The binder covers a patch of its target, an AlpA family phage regulatory protein from Neisseriaceae, where strands bearing hydrophobic side chains meet a lysine-containing turn, a polar N-terminal segment and charged residues on nearby helices.

The target sequence is: MNQENLTAQEVADLLGIGRRTFLQNYATRPDFPDRIRISKKVQFWKSSEIAQWQDRHQEKRPKVEPV

The starting design, an 82-residue minibinder, is: HSSEQQLRELTEEVFRNIFRLAEIRSPEEFQRRYPENFRQLMRILERARRNPGDEEGIDILLEPFFRDLYNLVMRERAAAQQ

Here is the predicted structure of the unmutated complex.
């Protein structure tokens, strides 16, 4: 249930970036999944849409793994 | 003075968002319908009172609070449609 909708921090964690970087540089992109927005500060993303977005972009960017 | 005003403004904003999200009209209605979420909110607001100026820390606590409440409300609406 909590995993169905993700907070900004949780999405940022999935992408391997900071919360503020996510909000400023990714959440604002036209191709990024639409947020569920209740107010300026109250917003969520559906985890399924984040996963679909990652799948679409995985081919354009090499997988980055710690060595 | 300004710390009390900041807490008052935060509290008003939070309840405004709760009322919009859950379609309720008063704090008493929120407490009655969602007592556990109300208790969680009271703990967050007490932390805000003790830590004036830690807006980011409070926002980080409020994000999962609103997410959890939204999920609960949406589950209730789905169940009512059956």
């Amino acid at each position: 249930m909590n995993q169905e909708n993700l907070t900004a921090q949780e999405v940022a964690d999935l992408l391997g970036i900071g919360r503020r970087t996510f909000l400023q540089n990714y959440a604002t992109r036209p191709d990024f999944p639409d947020r569920i927005r209740i107010s300026k500060k109250v917003q969520f993303w559906k985890s399924s849409e984040i996963a679909q977005w990652q799948d679409r972009h995985q081919e354009k960017r090499p997988k980055v793994e710690p060595v | 003075h300004s710390s009390e005003q900041q807490l008052r403004e935060l509290t008003e904003e939070v309840f405004r968002n709760i009322f919009r999200l859950a379609e309720i009209r008063s704090p008493e209605e929120f407490q009655r319908r969602y007592p556990e979420n109300f208790r969680q909110l009271m703990r967050i607001l007490e932390r805000a009172r003790r830590n004036p100026g830690d807006e980011e820390g409070i926002d980080i606590l409020l994000e999962p609070f609103f997410r959890d409440l939204y999920n609960l409300v949406m589950r209730e609406r789905a169940a009512a449609q059956q």

Binder helix 1 lies against target I38, S39 and V42, while helix 4 reaches across target N5, T7, R19 and F44. All structures here are computed, and every change in binding is a model's estimate rather than a measurement. Each mutant is made from the template, the best design so far, and succeeds it only by improving on it. Residues are the binder's unless marked as the target's.

What does E56->D do in helix 4? Predicted binding is essentially unchanged, and the template stays. E56 forms a salt bridge with target R20, whereas the shorter aspartate makes no lasting contact, and N17 also loses touch with target V42. That bridge appears to contribute little.

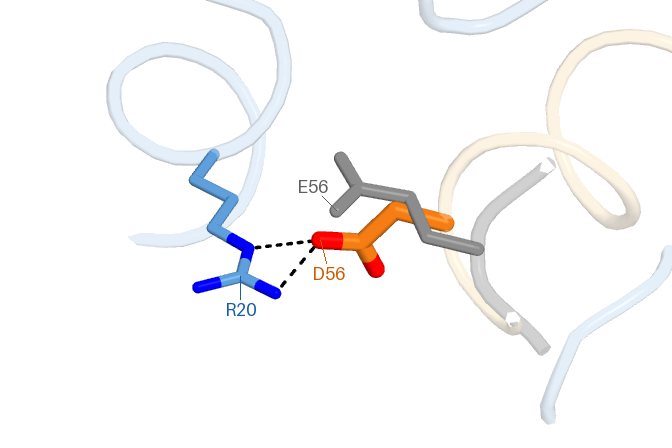
E56->D is shown with target R20, with the old side chain in gray, the new one in orange and the target in blue. Throughout, dashed lines are the polar contacts of just the one model drawn; some don't hold up in repeat predictions, and the text doesn't count them.

How does N17->D/N71->D fare? This mutant is a better predicted binder and becomes the template. Like the asparagines before them, D17 in helix 1 hydrogen-bonds to target S39 and touches target V42, and D71 in helix 4 hydrogen-bonds to target N5. Elsewhere, R67 gains contact with target Q3 and R20 leaves target I38. Carboxylates may accept these hydrogen bonds more strongly, but neither replacement can be credited alone.

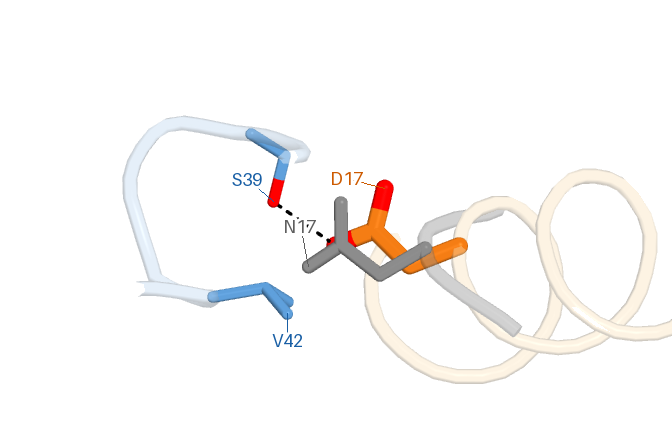
N17->D is shown beside target S39 and V42.

What follows from E23->R, in a binder loop? The result is a better predicted binder, so R23 joins D17 and D71 in the template. Neither glutamate nor arginine consistently reaches the target, and the contacts do not explain the gain.

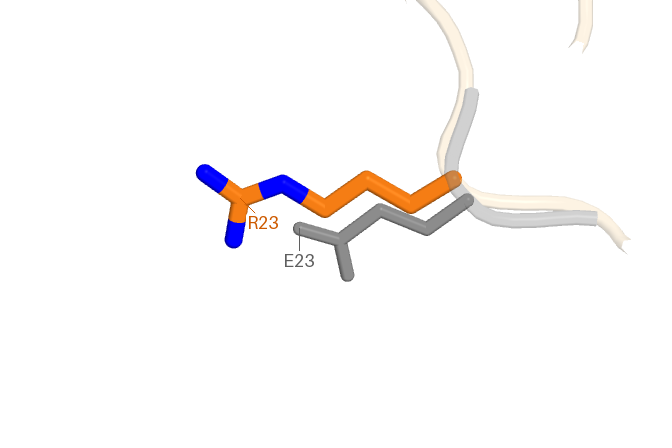
E23->R is shown with no target residue near enough to draw.

What happens with E63->K in helix 4? It is a far poorer predicted binder. E63 rests against target T7 and pairs with target R19, while lysine only grazes target T7, K41 and F44. The salt bridges from E56 to target R19 and R20, and from D59 to target K41, also disappear. A positive charge facing this basic surface probably unsettles the surrounding network.

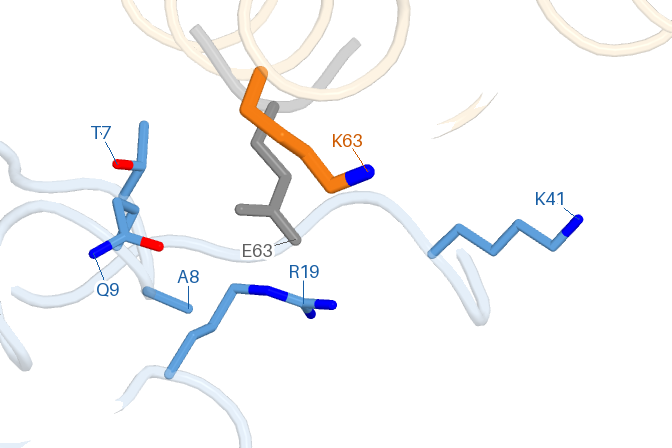
E63->K is shown among target T7, A8, Q9, R19 and K41.

How does F66->W in helix 4 compare? Tryptophan makes a much poorer predicted binder. It keeps phenylalanine's contact with target V42 and adds target F44, but E13 loses contact with target K41, D17 with target V42, and E56 with target R19. The larger ring may hold its neighbours away from the surface.

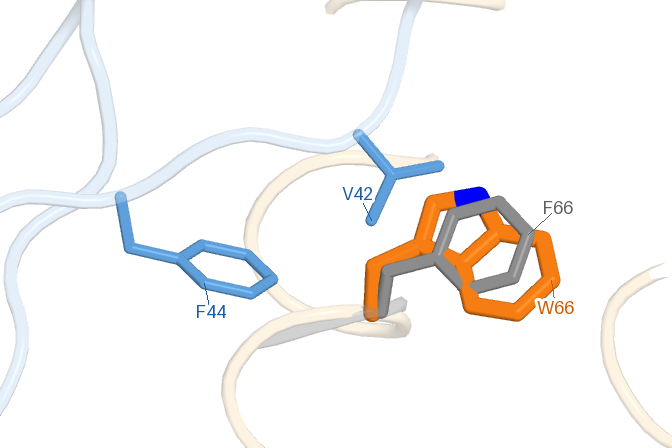
F66->W is shown with target V42 and F44.

What is the effect of L21->N in helix 1? The mutant is a poorer predicted binder. Leucine sits against target I38, which asparagine hardly reaches. A polar amide is probably a poor partner for this hydrophobic strand residue.

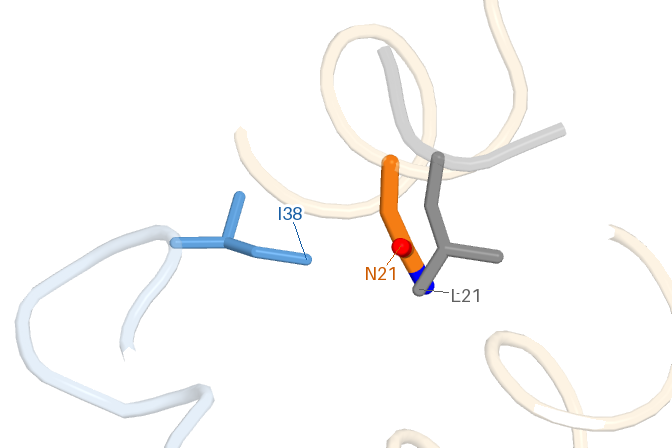
L21->N is shown next to target I38.

What about D17->R/P64->S? Together they give a far poorer predicted binder. Arginine lies against target I38 and S39 but lacks aspartate's hydrogen bond to target S39 and its contact with target V42. In helix 4, serine retains little of proline's contact with target T7. E13 also leaves target K41, and Y70 shifts from target I38 to target I36. Either replacement, or both, could be responsible.

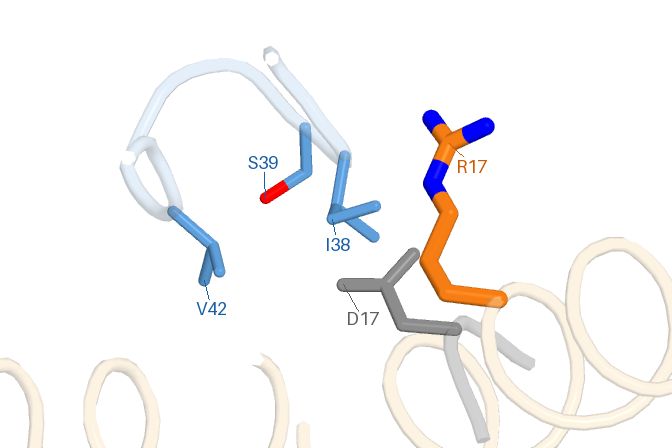
D17->R is shown with target I38, S39 and V42.

How does F66->L turn out? It is a far better predicted binder, and L66 is carried forward in the template. Phenylalanine touches target V42, while leucine reaches target K41 as well. Around it, L21 gains contact with target V42 and L62 with target K41. Taken with the tryptophan result, this suggests that a smaller hydrophobic side chain lets both helices settle closer to the target.

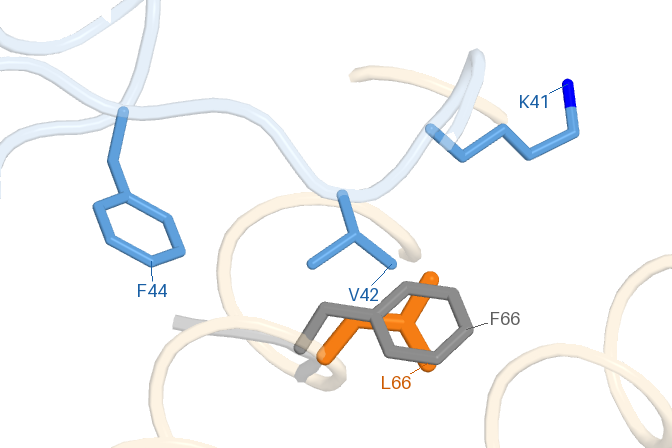
F66->L is shown with target K41, V42 and F44.

What comes of E56->A/L66->W? This pair yields a much poorer predicted binder. Alanine removes the salt bridge that E56 now makes with target R19, and tryptophan keeps target V42 but gives up target K41. E13 also loses target K41, while D17 and L21 lose target V42. The earlier tryptophan mutant makes bulk at position 66 a likely cause, though alanine may add to the cost.

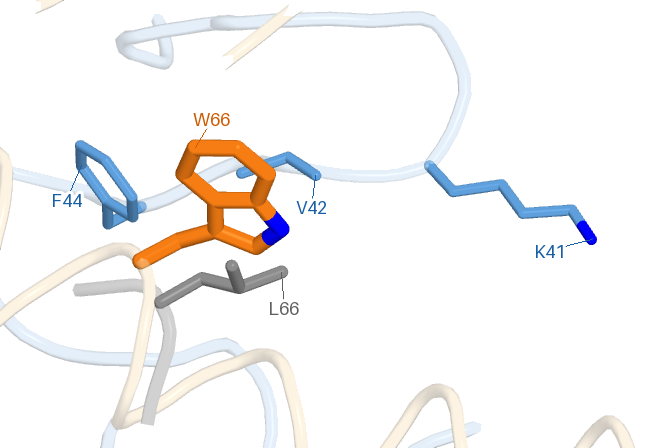
L66->W is shown beside target K41, V42 and F44.

What does R67->L do in helix 4? It makes a poorer predicted binder. Arginine lies along target Q3, N5, T7 and F44, hydrogen-bonds to the backbone of target N5 and forms a salt bridge with target E10. Leucine touches target N5, L6, T7 and F44 but cannot supply those polar bonds, and E63 slips off target T7. Hydrophobic contact alone seems an incomplete substitute.

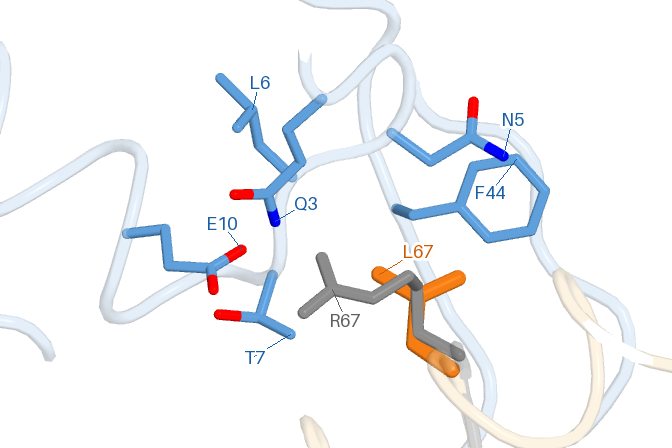
R67->L is shown among target Q3, N5, L6, T7, E10 and F44.

How does I60->M, also in helix 4, fare? The mutant is a far poorer predicted binder. Isoleucine leans on target R19, whereas methionine meets target Q9. The bridge from E56 to target R19 is lost, as are the contacts of E13 with target K41 and L21 with target V42, and new contacts by R20 and Y70 do not compensate. The branched isoleucine may help hold target R19 near its acidic partners.

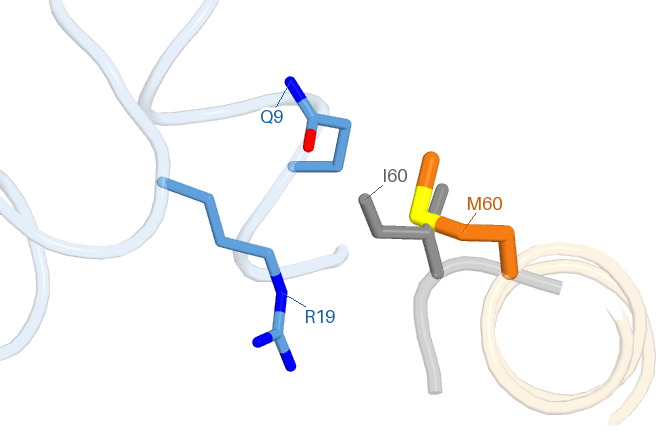
I60->M is shown with target Q9 and R19.

What is the outcome of E56->K/D71->Y? A much poorer predicted binder results. Lysine merely brushes target R19, replacing a salt bridge with like charges. Tyrosine preserves the hydrogen bond to target N5 and lays its ring against target N5 and F44, but R67 loses contact with target Q3 and T7. Charge repulsion and crowding near R67 are both plausible, and this mutant cannot separate them.

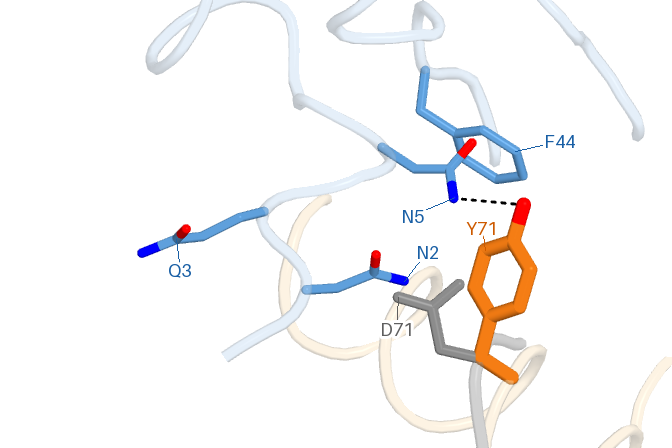
D71->Y is shown with target N2, Q3, N5 and F44.

Where does L10->I/D71->N lead? It gives a poorer predicted binder. In helix 1, L10 has only a glancing contact with target K41, and isoleucine has none that persists. N71 hydrogen-bonds to target N5 just as D71 does, so the contacts explain little. A preference for aspartate at 71 would fit the earlier gain from N17->D/N71->D, but neither mutant isolates it.

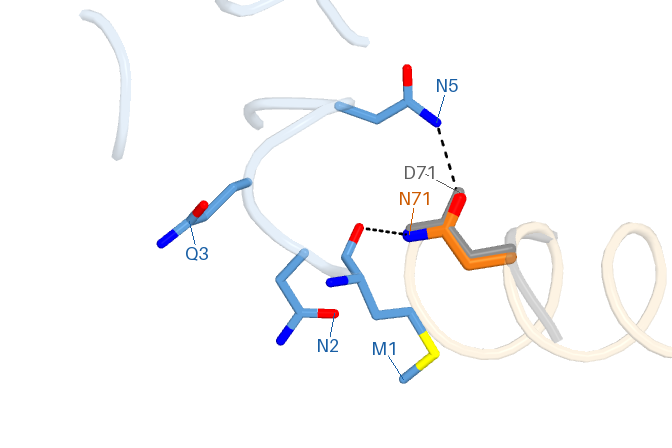
D71->N is shown near target M1, N2, Q3 and N5.

How does L62->R/L66->F compare with the template? It is a far poorer predicted binder. In helix 4, R62 still touches target K41 but brings a positive charge beside it. F66 keeps target V42 and trades target K41 for target F44. Although E63 gains a hydrogen bond to the backbone of target A8, E13 loses target K41, and D17 and L21 lose target V42. Undoing the favorable leucine at 66 probably accounts for much of the decline, with arginine's share unknown.

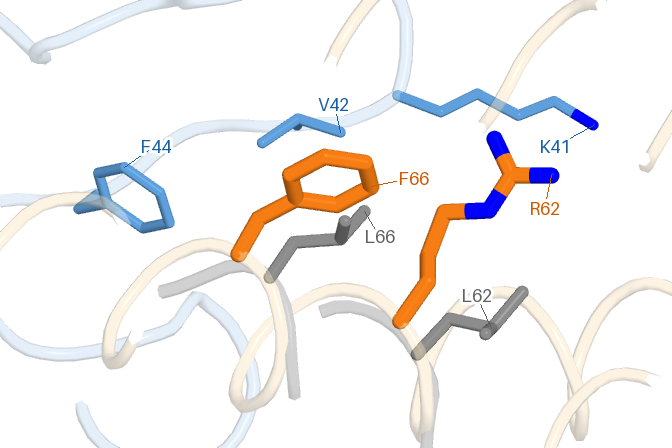
L62->R/L66->F is shown with target K41, V42 and F44.

What happens with E13->I in helix 1? Isoleucine makes a much poorer predicted binder. Both side chains touch target K41, but only glutamate forms a salt bridge with it, and L62 loses its contact with that lysine too. The negative charge appears to be what matters here.

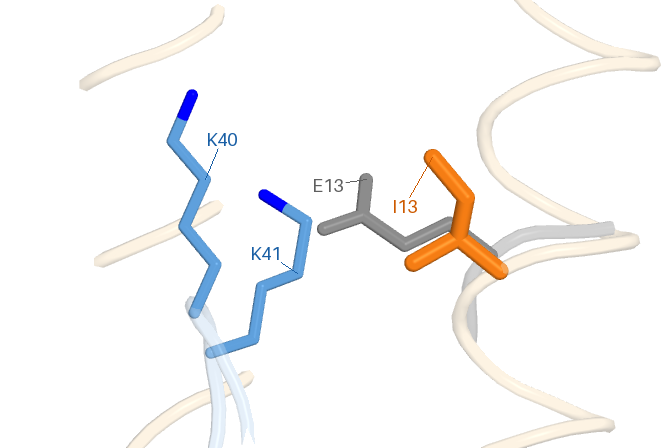
E13->I is shown beside target K40 and K41.

What does E13->R/R67->S do? The mutant is a far poorer predicted binder, and it cannot be placed reliably on the target, so its contacts are unknown. In the template, E13 pairs with target K41, and R67 bonds to target E10 and the backbone of target N5. Reversing one charge and removing the other plausibly disrupts both areas, in line with the single replacements at these positions.

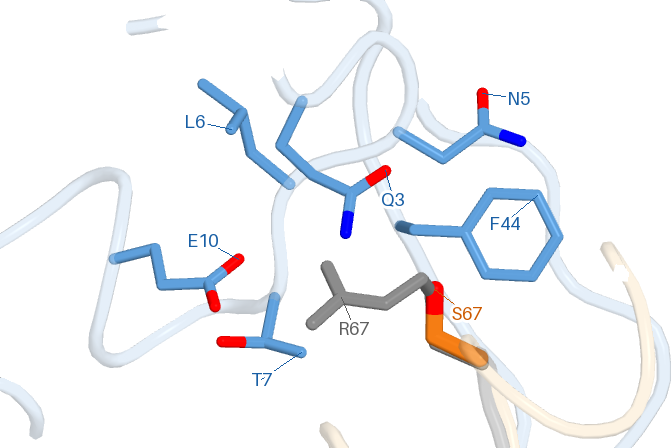
R67->S is shown with target Q3, N5, L6, T7, E10 and F44, with the mutant overlaid on the template's pose.

The best design overall carries N17->D/E23->R/F66->L/N71->D. It is a far better predicted binder than the starting design, and its interface is modelled with confidence.

Its sequence is: HSSEQQLRELTEEVFRDIFRLARIRSPEEFQRRYPENFRQLMRILERARRNPGDEEGIDILLEPFLRDLYDLVMRERAAAQQ

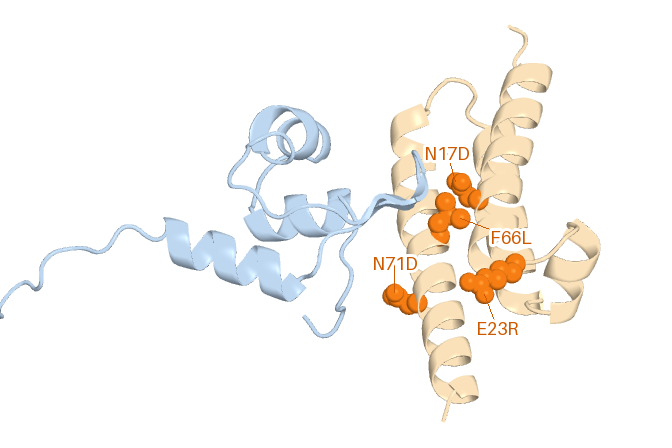
The final complex is shown with the target in pale blue, the binder in pale orange and the side chains that differ from the start as orange spheres.

Against this target, the predictions favor acidic side chains around a compact hydrophobic centre. The clearest cases for acids are E13, facing target K41, and E63, facing target R19. D59 and E56 join the same network, though position 56 tolerates aspartate in the starting design. At the centre, position 66 does best with leucine against target K41 and V42, flanked by L21 and L62. Y70 covers target I38 and F44, and I60 supports target R19.

The target's N-terminal region favors R67, with its bonds to target E10 and the backbone of target N5. Aspartates at 17 and 71, hydrogen-bonded to target S39 and N5, are favored as a pair, and R23 helps for reasons the contacts do not reveal. The predictions argue against aromatic bulk at 66, lysine at 63, methionine at 60, asparagine at 21, and hydrophobic substitutes for the charged side chains at 13 and 67.